Designing a Minibinder Against Myoglobin

How does a small protein grip a helical surface where nonpolar side chains lie among lysines, carboxylates and hydroxyl groups? Covering the nonpolar parts is favorable, but each polar group buried along the way loses water and needs a new partner. Our target is myoglobin from a cartilaginous fish, and our binder has 86 residues and three helices.

Target sequence: MVDWEKVNSVWSAVESDLTAIGQNILLRLFEQYPESQNHFPKFKNKSLGELKDTADIKAQADTVLSALGNIVKKKGSHSQPVKALAATHITTHKIPPHYFTKITTIAVDVLSEMYPSEMNAQVQAAFSGAFKIICSDIEKEYKAANFQG

Starting binder: SKLERRSRRLKKRYREYVREMRARIRSGEASRQERIDFRKAKRLYRERRRVERALERSDDPDSPETKANESRLNDLDVELYALMGW

The two are predicted to dock like this:
Amino acid sequence: MVDWEKVNSVWSAVESDLTAIGQNILLRLFEQYPESQNHFPKFKNKSLGELKDTADIKAQADTVLSALGNIVKKKGSHSQPVKALAATHITTHKIPPHYFTKITTIAVDVLSEMYPSEMNAQVQAAFSGAFKIICSDIEKEYKAANFQG
Amino acid sequence: SKLERRSRRLKKRYREYVREMRARIRSGEASRQERIDFRKAKRLYRERRRVERALERSDDPDSPETKANESRLNDLDVELYALMGW
Repeated sequence: MVDWEKVNSVWSAVESDLTAIGQNILLRLFEQYPESQNHFPKFKNKSLGELKDTADIKAQADTVLSALGNIVKKKGSHSQPVKALAATHITTHKIPPHYFTKITTIAVDVLSEMYPSEMNAQVQAAFSGAFKIICSDIEKEYKAANFQG
Repeated sequence: SKLERRSRRLKKRYREYVREMRARIRSGEASRQERIDFRKAKRLYRERRRVERALERSDDPDSPETKANESRLNDLDVELYALMGW
């Protein structure tokens, strides 16, 4: 059973910092999985130093983290927005589904590093559980659409 | 308020997206799917403005109408952010 209330409580407490959180997540994604950077045309062929603190990376961070937060606010009743998100990523962005798991796993790490007081072991487990459900539901949409990336 | 800050962030992204898409359409660089997405994003944004105004008028944060509007706002914002770049 996912503790959605705990996840939402912590998310609300750090929500003013979403740009910084999202930038850290994206830069770490590109560092750990360099091929992932190729899925972002405006970031292709740029070093992490060139990307850091630019308007483009901040805008992407805001977009990613705002979408994720709005799914989290659904507290598991997220079928409709997850279907819409997956459809866009299948048809327009053409993103392999494994990147959702990579981003959300990195998100737990980044949140734990930036907010160690708020992100105790139980909160980390709650976030990981919530993200696992969200990613599993996204992957179901990919499977139904017969798309692997 | 949190609603005002949230909406300001989305509106800023939306204005940037509209500017970018109009330029891409004018130059012939926008794909068919991107043009379809753009029309859909404009329709969803109009609905979002109506939902936002309904939330601003709300006197009771616990009413079924307010909760339904909050839920719809969350759905709309996920889809809008997905269309606008993720």

Every structure and outcome here is computed, and none comes from a measurement. Each step is compared with the parent sequence, the best design so far. Myoglobin's residues are always marked as the target's; all others belong to the binder.

1. Is N74→D + E79→D worth making, when N74 rests against target K73 and E79 against target A84? Probably not: predicted binding falls sharply. No reliable complex emerges. Aspartate is a poor helix former and may unsettle helix 3, but we cannot separate the two substitutions.

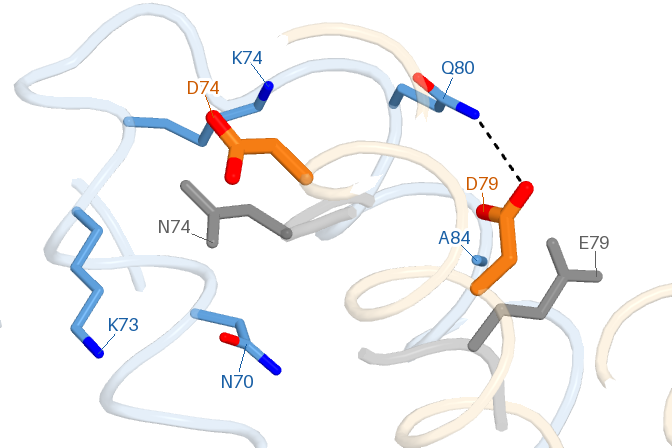
N74→D + E79→D near target N70, K73, K74, Q80 and A84, with old side chains gray, new ones orange and target residues blue. These views use one predicted model apiece and draw its polar contacts as dashes; some don't hold up in repeat predictions, and the text doesn't count them.

2. Does Q33→H + D75→Q affect binding? Q33 grazes target T91 and T92, while D75 forms a salt bridge with target K74 and touches target P81. It seems to: modelled binding weakens greatly, and the binder's placement becomes uncertain. Losing the charge that pairs with the lysine is a plausible cause.

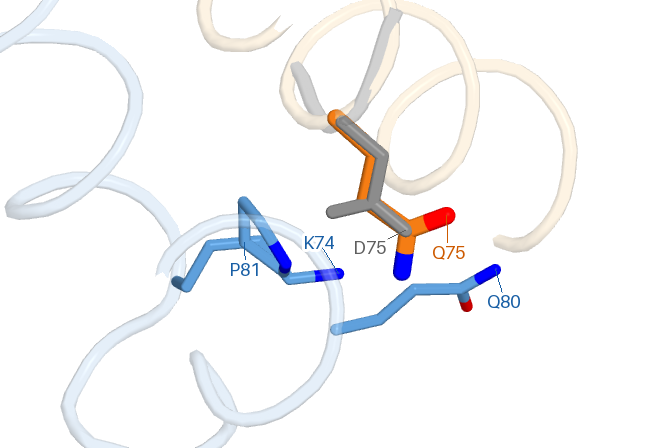
D75→Q overlaid on the parent's pose, with target K74, Q80 and P81.

3. Is K2→Q + A82→S better, worse or equivalent? K2 hydrogen-bonds to target S12; A82 sits against target L85 and T88, with a backbone hydrogen bond to target H93. Equivalent, by prediction, so the parent sequence stays. Q2 has no lasting contact, suggesting that the bond it lost is dispensable, and S82 keeps alanine's contacts, probably because it too is small.

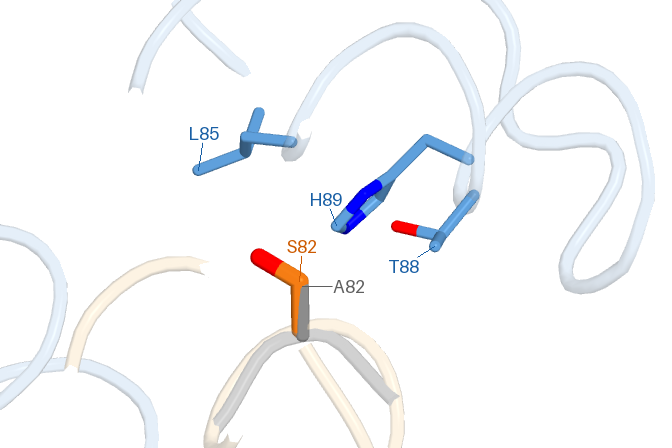
A82→S beside target L85, T88 and H89.

4. Would Q33→N + D75→V pay off, given Q33's light touch on target T91 and T92 and D75's salt bridge to target K74? Probably not: binding is predicted to drop steeply. There is no dependable pose to inspect, but valine, like glutamine, cannot supply the negative charge.

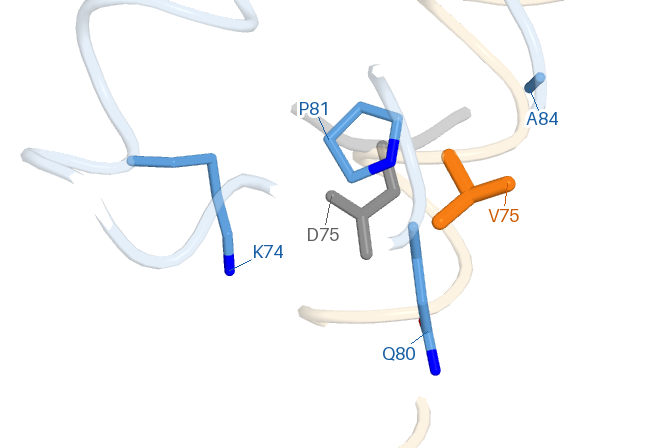
D75→V near target K74, Q80, P81 and A84.

5. Does K2→L + V78→P matter, where K2 bonds to target S12 and V78 nestles among target N70, I71, P81 and L85? Apparently so: computed binding is far weaker, with no convincing arrangement. Since position 2 has already tolerated a change, suspicion falls on proline, which breaks a helix's hydrogen bonding.

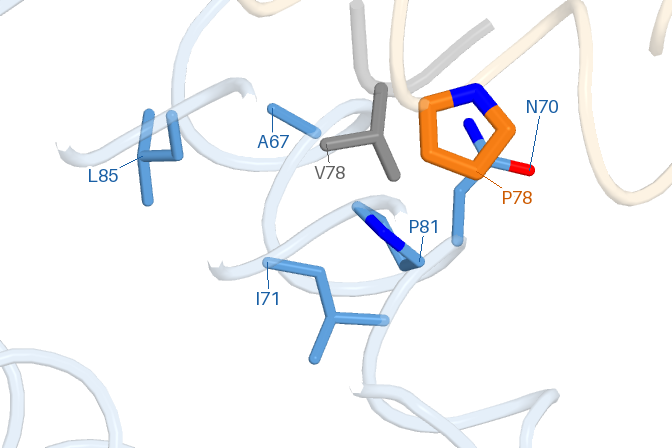
V78→P among target A67, N70, I71, P81 and L85.

6. How would you rate V78→Q + Y81→M? V78 lies against target I71 and L85, and Y81 across target T63, S66 and A67. A much worse binder is predicted, and its position is unresolved. A polar amide may suit valine's nonpolar neighbors poorly, and methionine lacks tyrosine's flat ring.

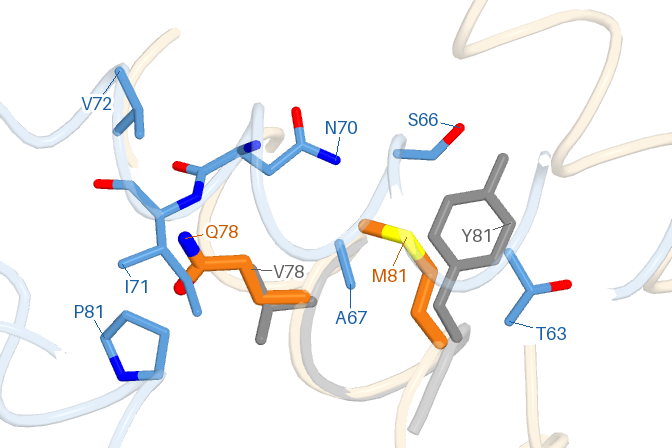
V78→Q + Y81→M overlaid on the parent's pose, with target T63, S66, A67, N70, I71 and P81.

7. Is there anything to gain from K2→P + R72→A, when K2 bonds to target S12 and R72 just brushes target Q80? Not for binding: little change is expected, and the parent sequence stays. Neither new residue holds a contact. Proline is probably tolerated here because a helix's first turn can accommodate it.

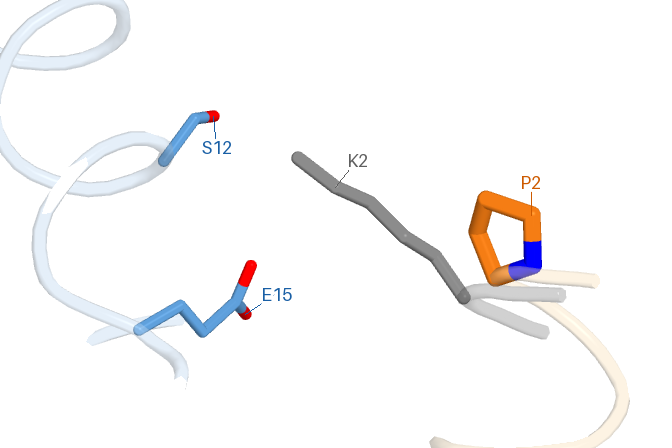
K2→P near target S12 and E15.

8. Does D37→E + S71→T alter binding, given that D37 hydrogen-bonds to target T92 and S71 to target K74? It seems to: predicted binding weakens severely, leaving no trustworthy pose. Both functional groups survive, so the trouble may be geometric, from either glutamate's longer reach or threonine's branching.

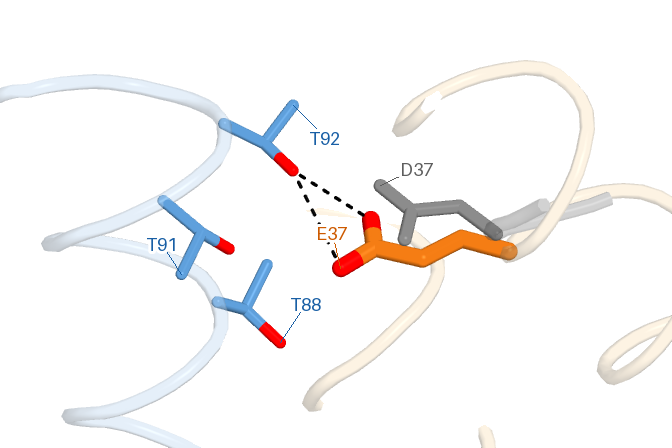
D37→E beside target T88, T91 and T92.

9. Does E79→D + Y81→I make a better, worse or equivalent binder? E79 meets target A84, and Y81 covers target T63, S66 and A67. Far worse, in the prediction, with no settled placement. E79→D has now appeared in two losses, but never alone, and removing the aromatic ring could matter as much.

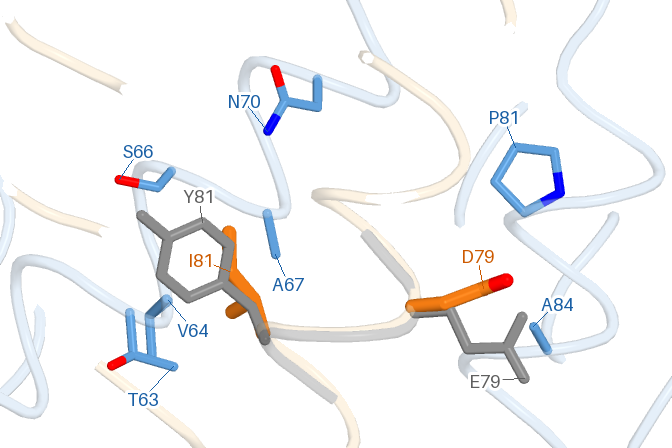
E79→D + Y81→I overlaid on the parent's pose, with target T63, S66, A67 and A84.

10. Is Q33→H + L83→T worthwhile, when Q33 only skims target T91 and T92, and L83 target T88? Probably not: a large loss of binding is predicted. Both light contacts persist and R13 gains a hydrogen bond to target T63, but V78 loses contact with target L85. That may contribute, though the contacts hardly explain so large a fall.

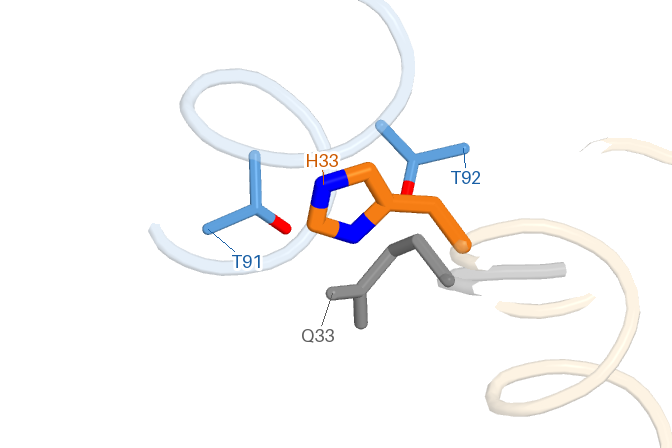
Q33→H beside target T91 and T92.

11. Will D75→S + Y81→L change binding? It replaces the salt-bridge partner of target K74 and the ring over target T63, S66 and A67. It seems so: modelled binding is much weaker, and no clear complex forms. The missing charge, the missing ring or both could be responsible.

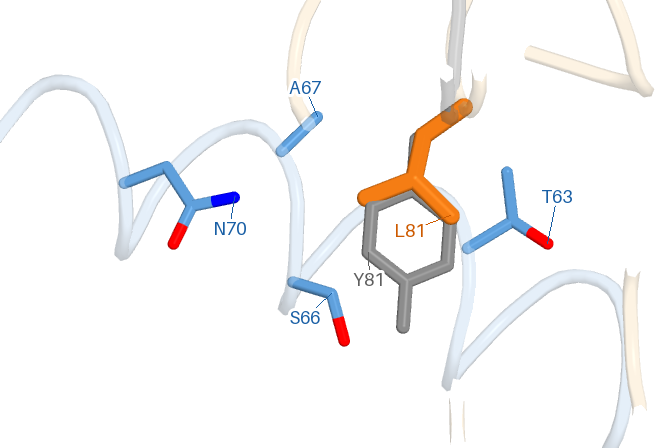
Y81→L near target T63, S66, A67 and N70.

12. What of D75→T + Y81→L, replacing the same salt bridge and ring: better, worse or equivalent? Much worse, by prediction. This time contacts can be read: T75 meets target Q80 and P81 without the salt bridge, and L81 touches the same residues as tyrosine did. Merely keeping in contact appears to be insufficient.

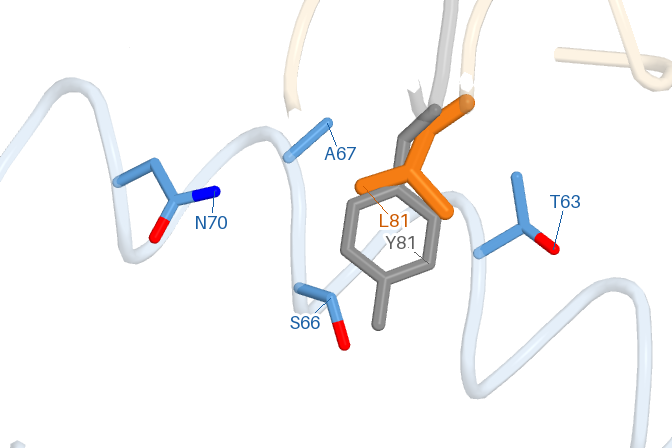
Y81→L with target T63, S66, A67 and N70.

13. Should we take A82→L + L83→E, where A82 sits against target L85 and T88, and L83 grazes that same threonine? Probably not: computed binding falls a long way, and the pose is unreliable. Leucine may overfill a space that accepts alanine or serine, although the new charge at 83 could also cost something.

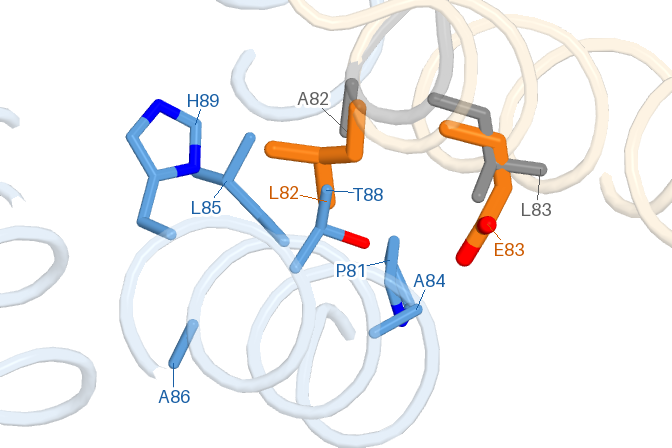
A82→L + L83→E overlaid on the parent's pose, with target A84, L85, T88 and H89.

14. Does E79→W + Y81→T make a difference, with E79 on target A84 and Y81 on target T63, S66 and A67? Apparently: predicted binding weakens greatly, and the binder finds no definite position. Threonine may cover too little surface, or tryptophan may be too bulky for its place.

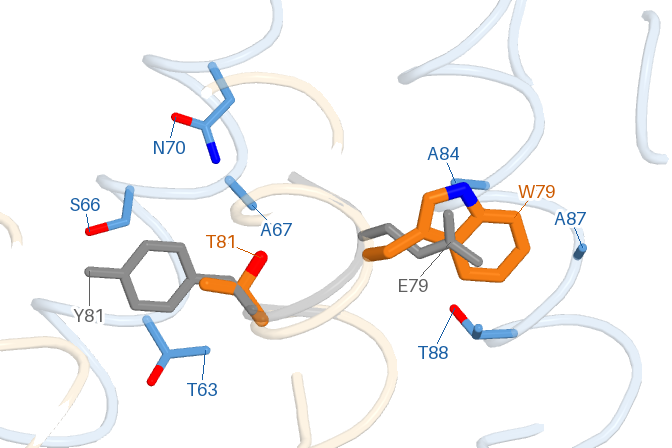
E79→W + Y81→T near target T63, S66, A67, A84 and T88.

15. Where would you rank V78→L + A82→E, given that both old residues touch target L85? Far below the parent sequence in predicted binding, with no credible pose. Both side chains grow, so crowding is a reasonable guess, and glutamate also brings charge toward a nonpolar neighbor.

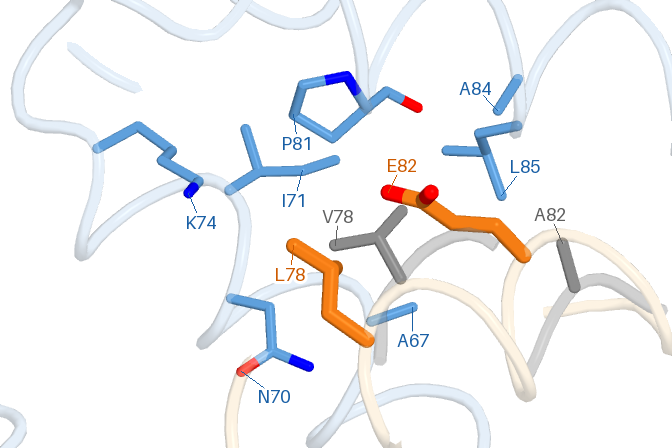
V78→L + A82→E among target N70, I71, P81, A84 and L85.

16. Is E16→R + L83→I worth making, when E16 has no lasting contact and L83 lightly touches target T88? Probably, yes: a gain in binding is predicted, and both substitutions enter the parent sequence. R16 forms a salt bridge with target D56 and rests on target A59, despite the like charge of target K42 nearby. I83 only brushes target T88 and H93. Elsewhere, R13 hydrogen-bonds to target T63, Q33 settles against target T91, and W86 trades target V64 and A67 for target F40. The new salt bridge is an attractive explanation, but neither substitution is tested alone.

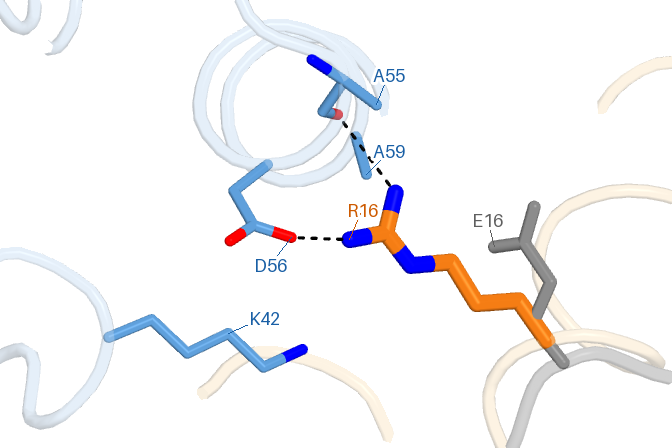
E16→R near target K42, A55, D56 and A59.

17. Does R6→D + N74→L affect binding? R6 hydrogen-bonds to target N70 and lies near the positive target K73, which N74 also touches. It seems to: modelled binding improves, and both substitutions are carried forward. D6 forms a salt bridge with target K73, though it approaches the negative target E15. K2 does the reverse, pairing with that glutamate while nearing the lysine. L74 lies against target N70, K73 and K74, with a backbone hydrogen bond to the asparagine. The gain may come from turning repulsion into attraction, from leucine fitting against the lysines' hydrocarbon stems, or from both.

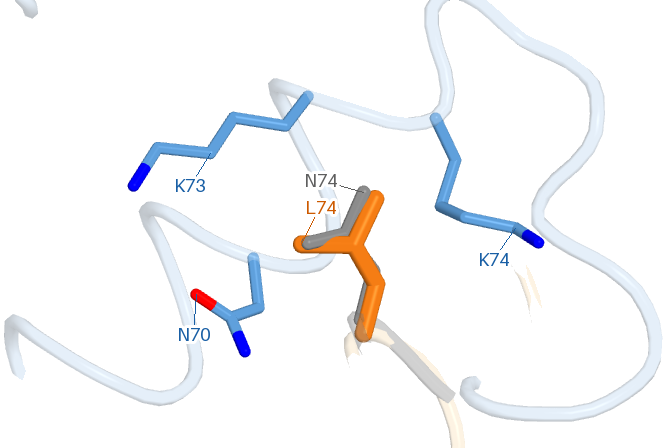
N74→L beside target N70, K73 and K74.

18. Is E65→A + W86→P better, worse or equivalent? E65 has no regular partner, while W86 contacts target F40, H89, H93 and I95 and makes a backbone hydrogen bond to target Q60. Far worse, by prediction, and the placement is in doubt. Losing the large indole from those aromatic and nonpolar neighbors is the likelier cause.

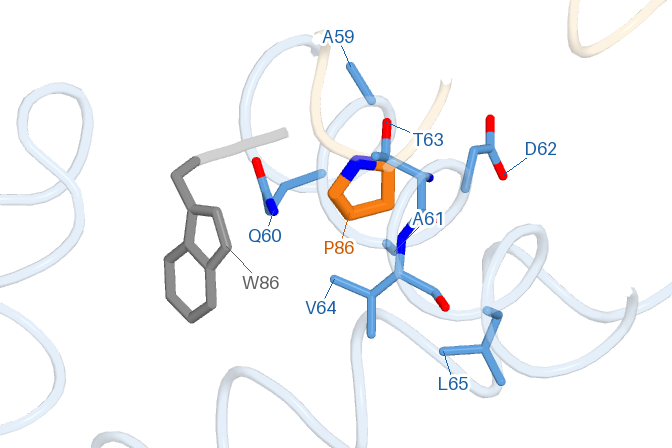
W86→P overlaid on the parent's pose, with target residues A59 through L65.

19. Would R48→Y + L73→I help, when R48 holds no contact and L73 just reaches target N70? Probably not: binding is predicted to fall. Neither new residue steadily engages myoglobin. S71 gains a backbone hydrogen bond to target K74, and D77 touches and bonds to target N70, but L74 loses its bond to that asparagine and Y81 leaves target A67. A small shift of helix 3 might be responsible, though the contacts do not settle it.

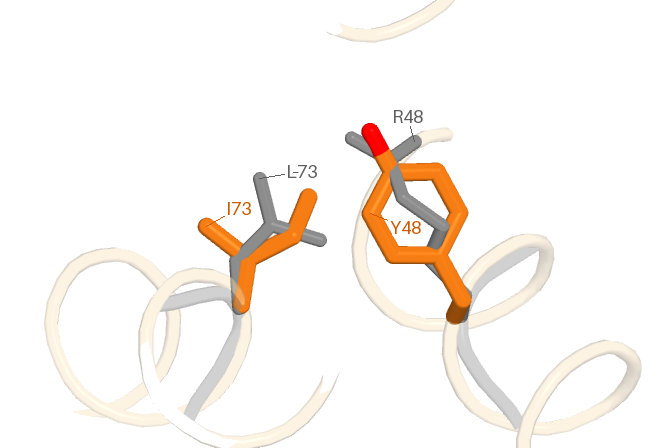
R48→Y + L73→I, with no target residue close enough to draw.

The best design is therefore the one from step 17, carrying R6→D + E16→R + N74→L + L83→I. It is predicted to bind far better than the start, with a confidently modelled interface.

Final binder: SKLERDSRRLKKRYRRYVREMRARIRSGEASRQERIDFRKAKRLYRERRRVERALERSDDPDSPETKANESRLLDLDVELYAIMGW

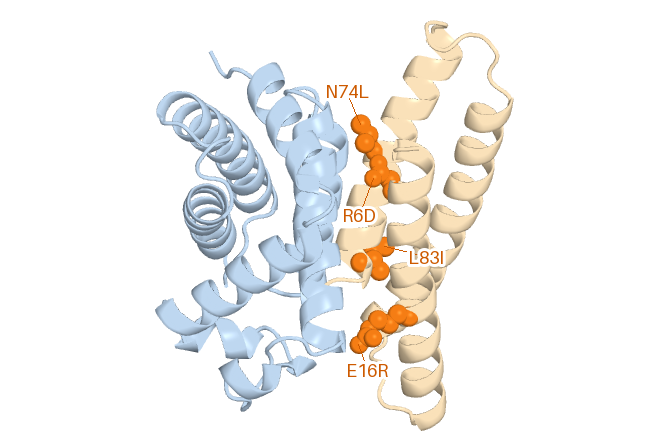
The final complex, with myoglobin pale blue, the binder pale orange and side chains that differ from the start as orange spheres.

So what does this target want from a binder? Because the substitutions come in pairs, each preference is an inference. The predictions favor an interface carried by helix 3 and the tail after it: leucine at 74 against the target's lysines, aspartate at 75 to pair with target K74, a compact valine at 78, tyrosine's ring at 81, a small residue at 82 and tryptophan at 86. They also support keeping D37, S71 and E79.

Along helix 1, the predictions favor complementary charges, with an acid at 6 facing target K73 and arginine at 16 facing target D56. Positions 2 and 72 look forgiving in the starting design, but a light contact is no guarantee that a residue can be changed freely. The changes to avoid, on these predictions, are proline within helix 3, extra bulk at 78 or 82, loss of the charge at 75, and removal of the aromatic rings at 81 and 86.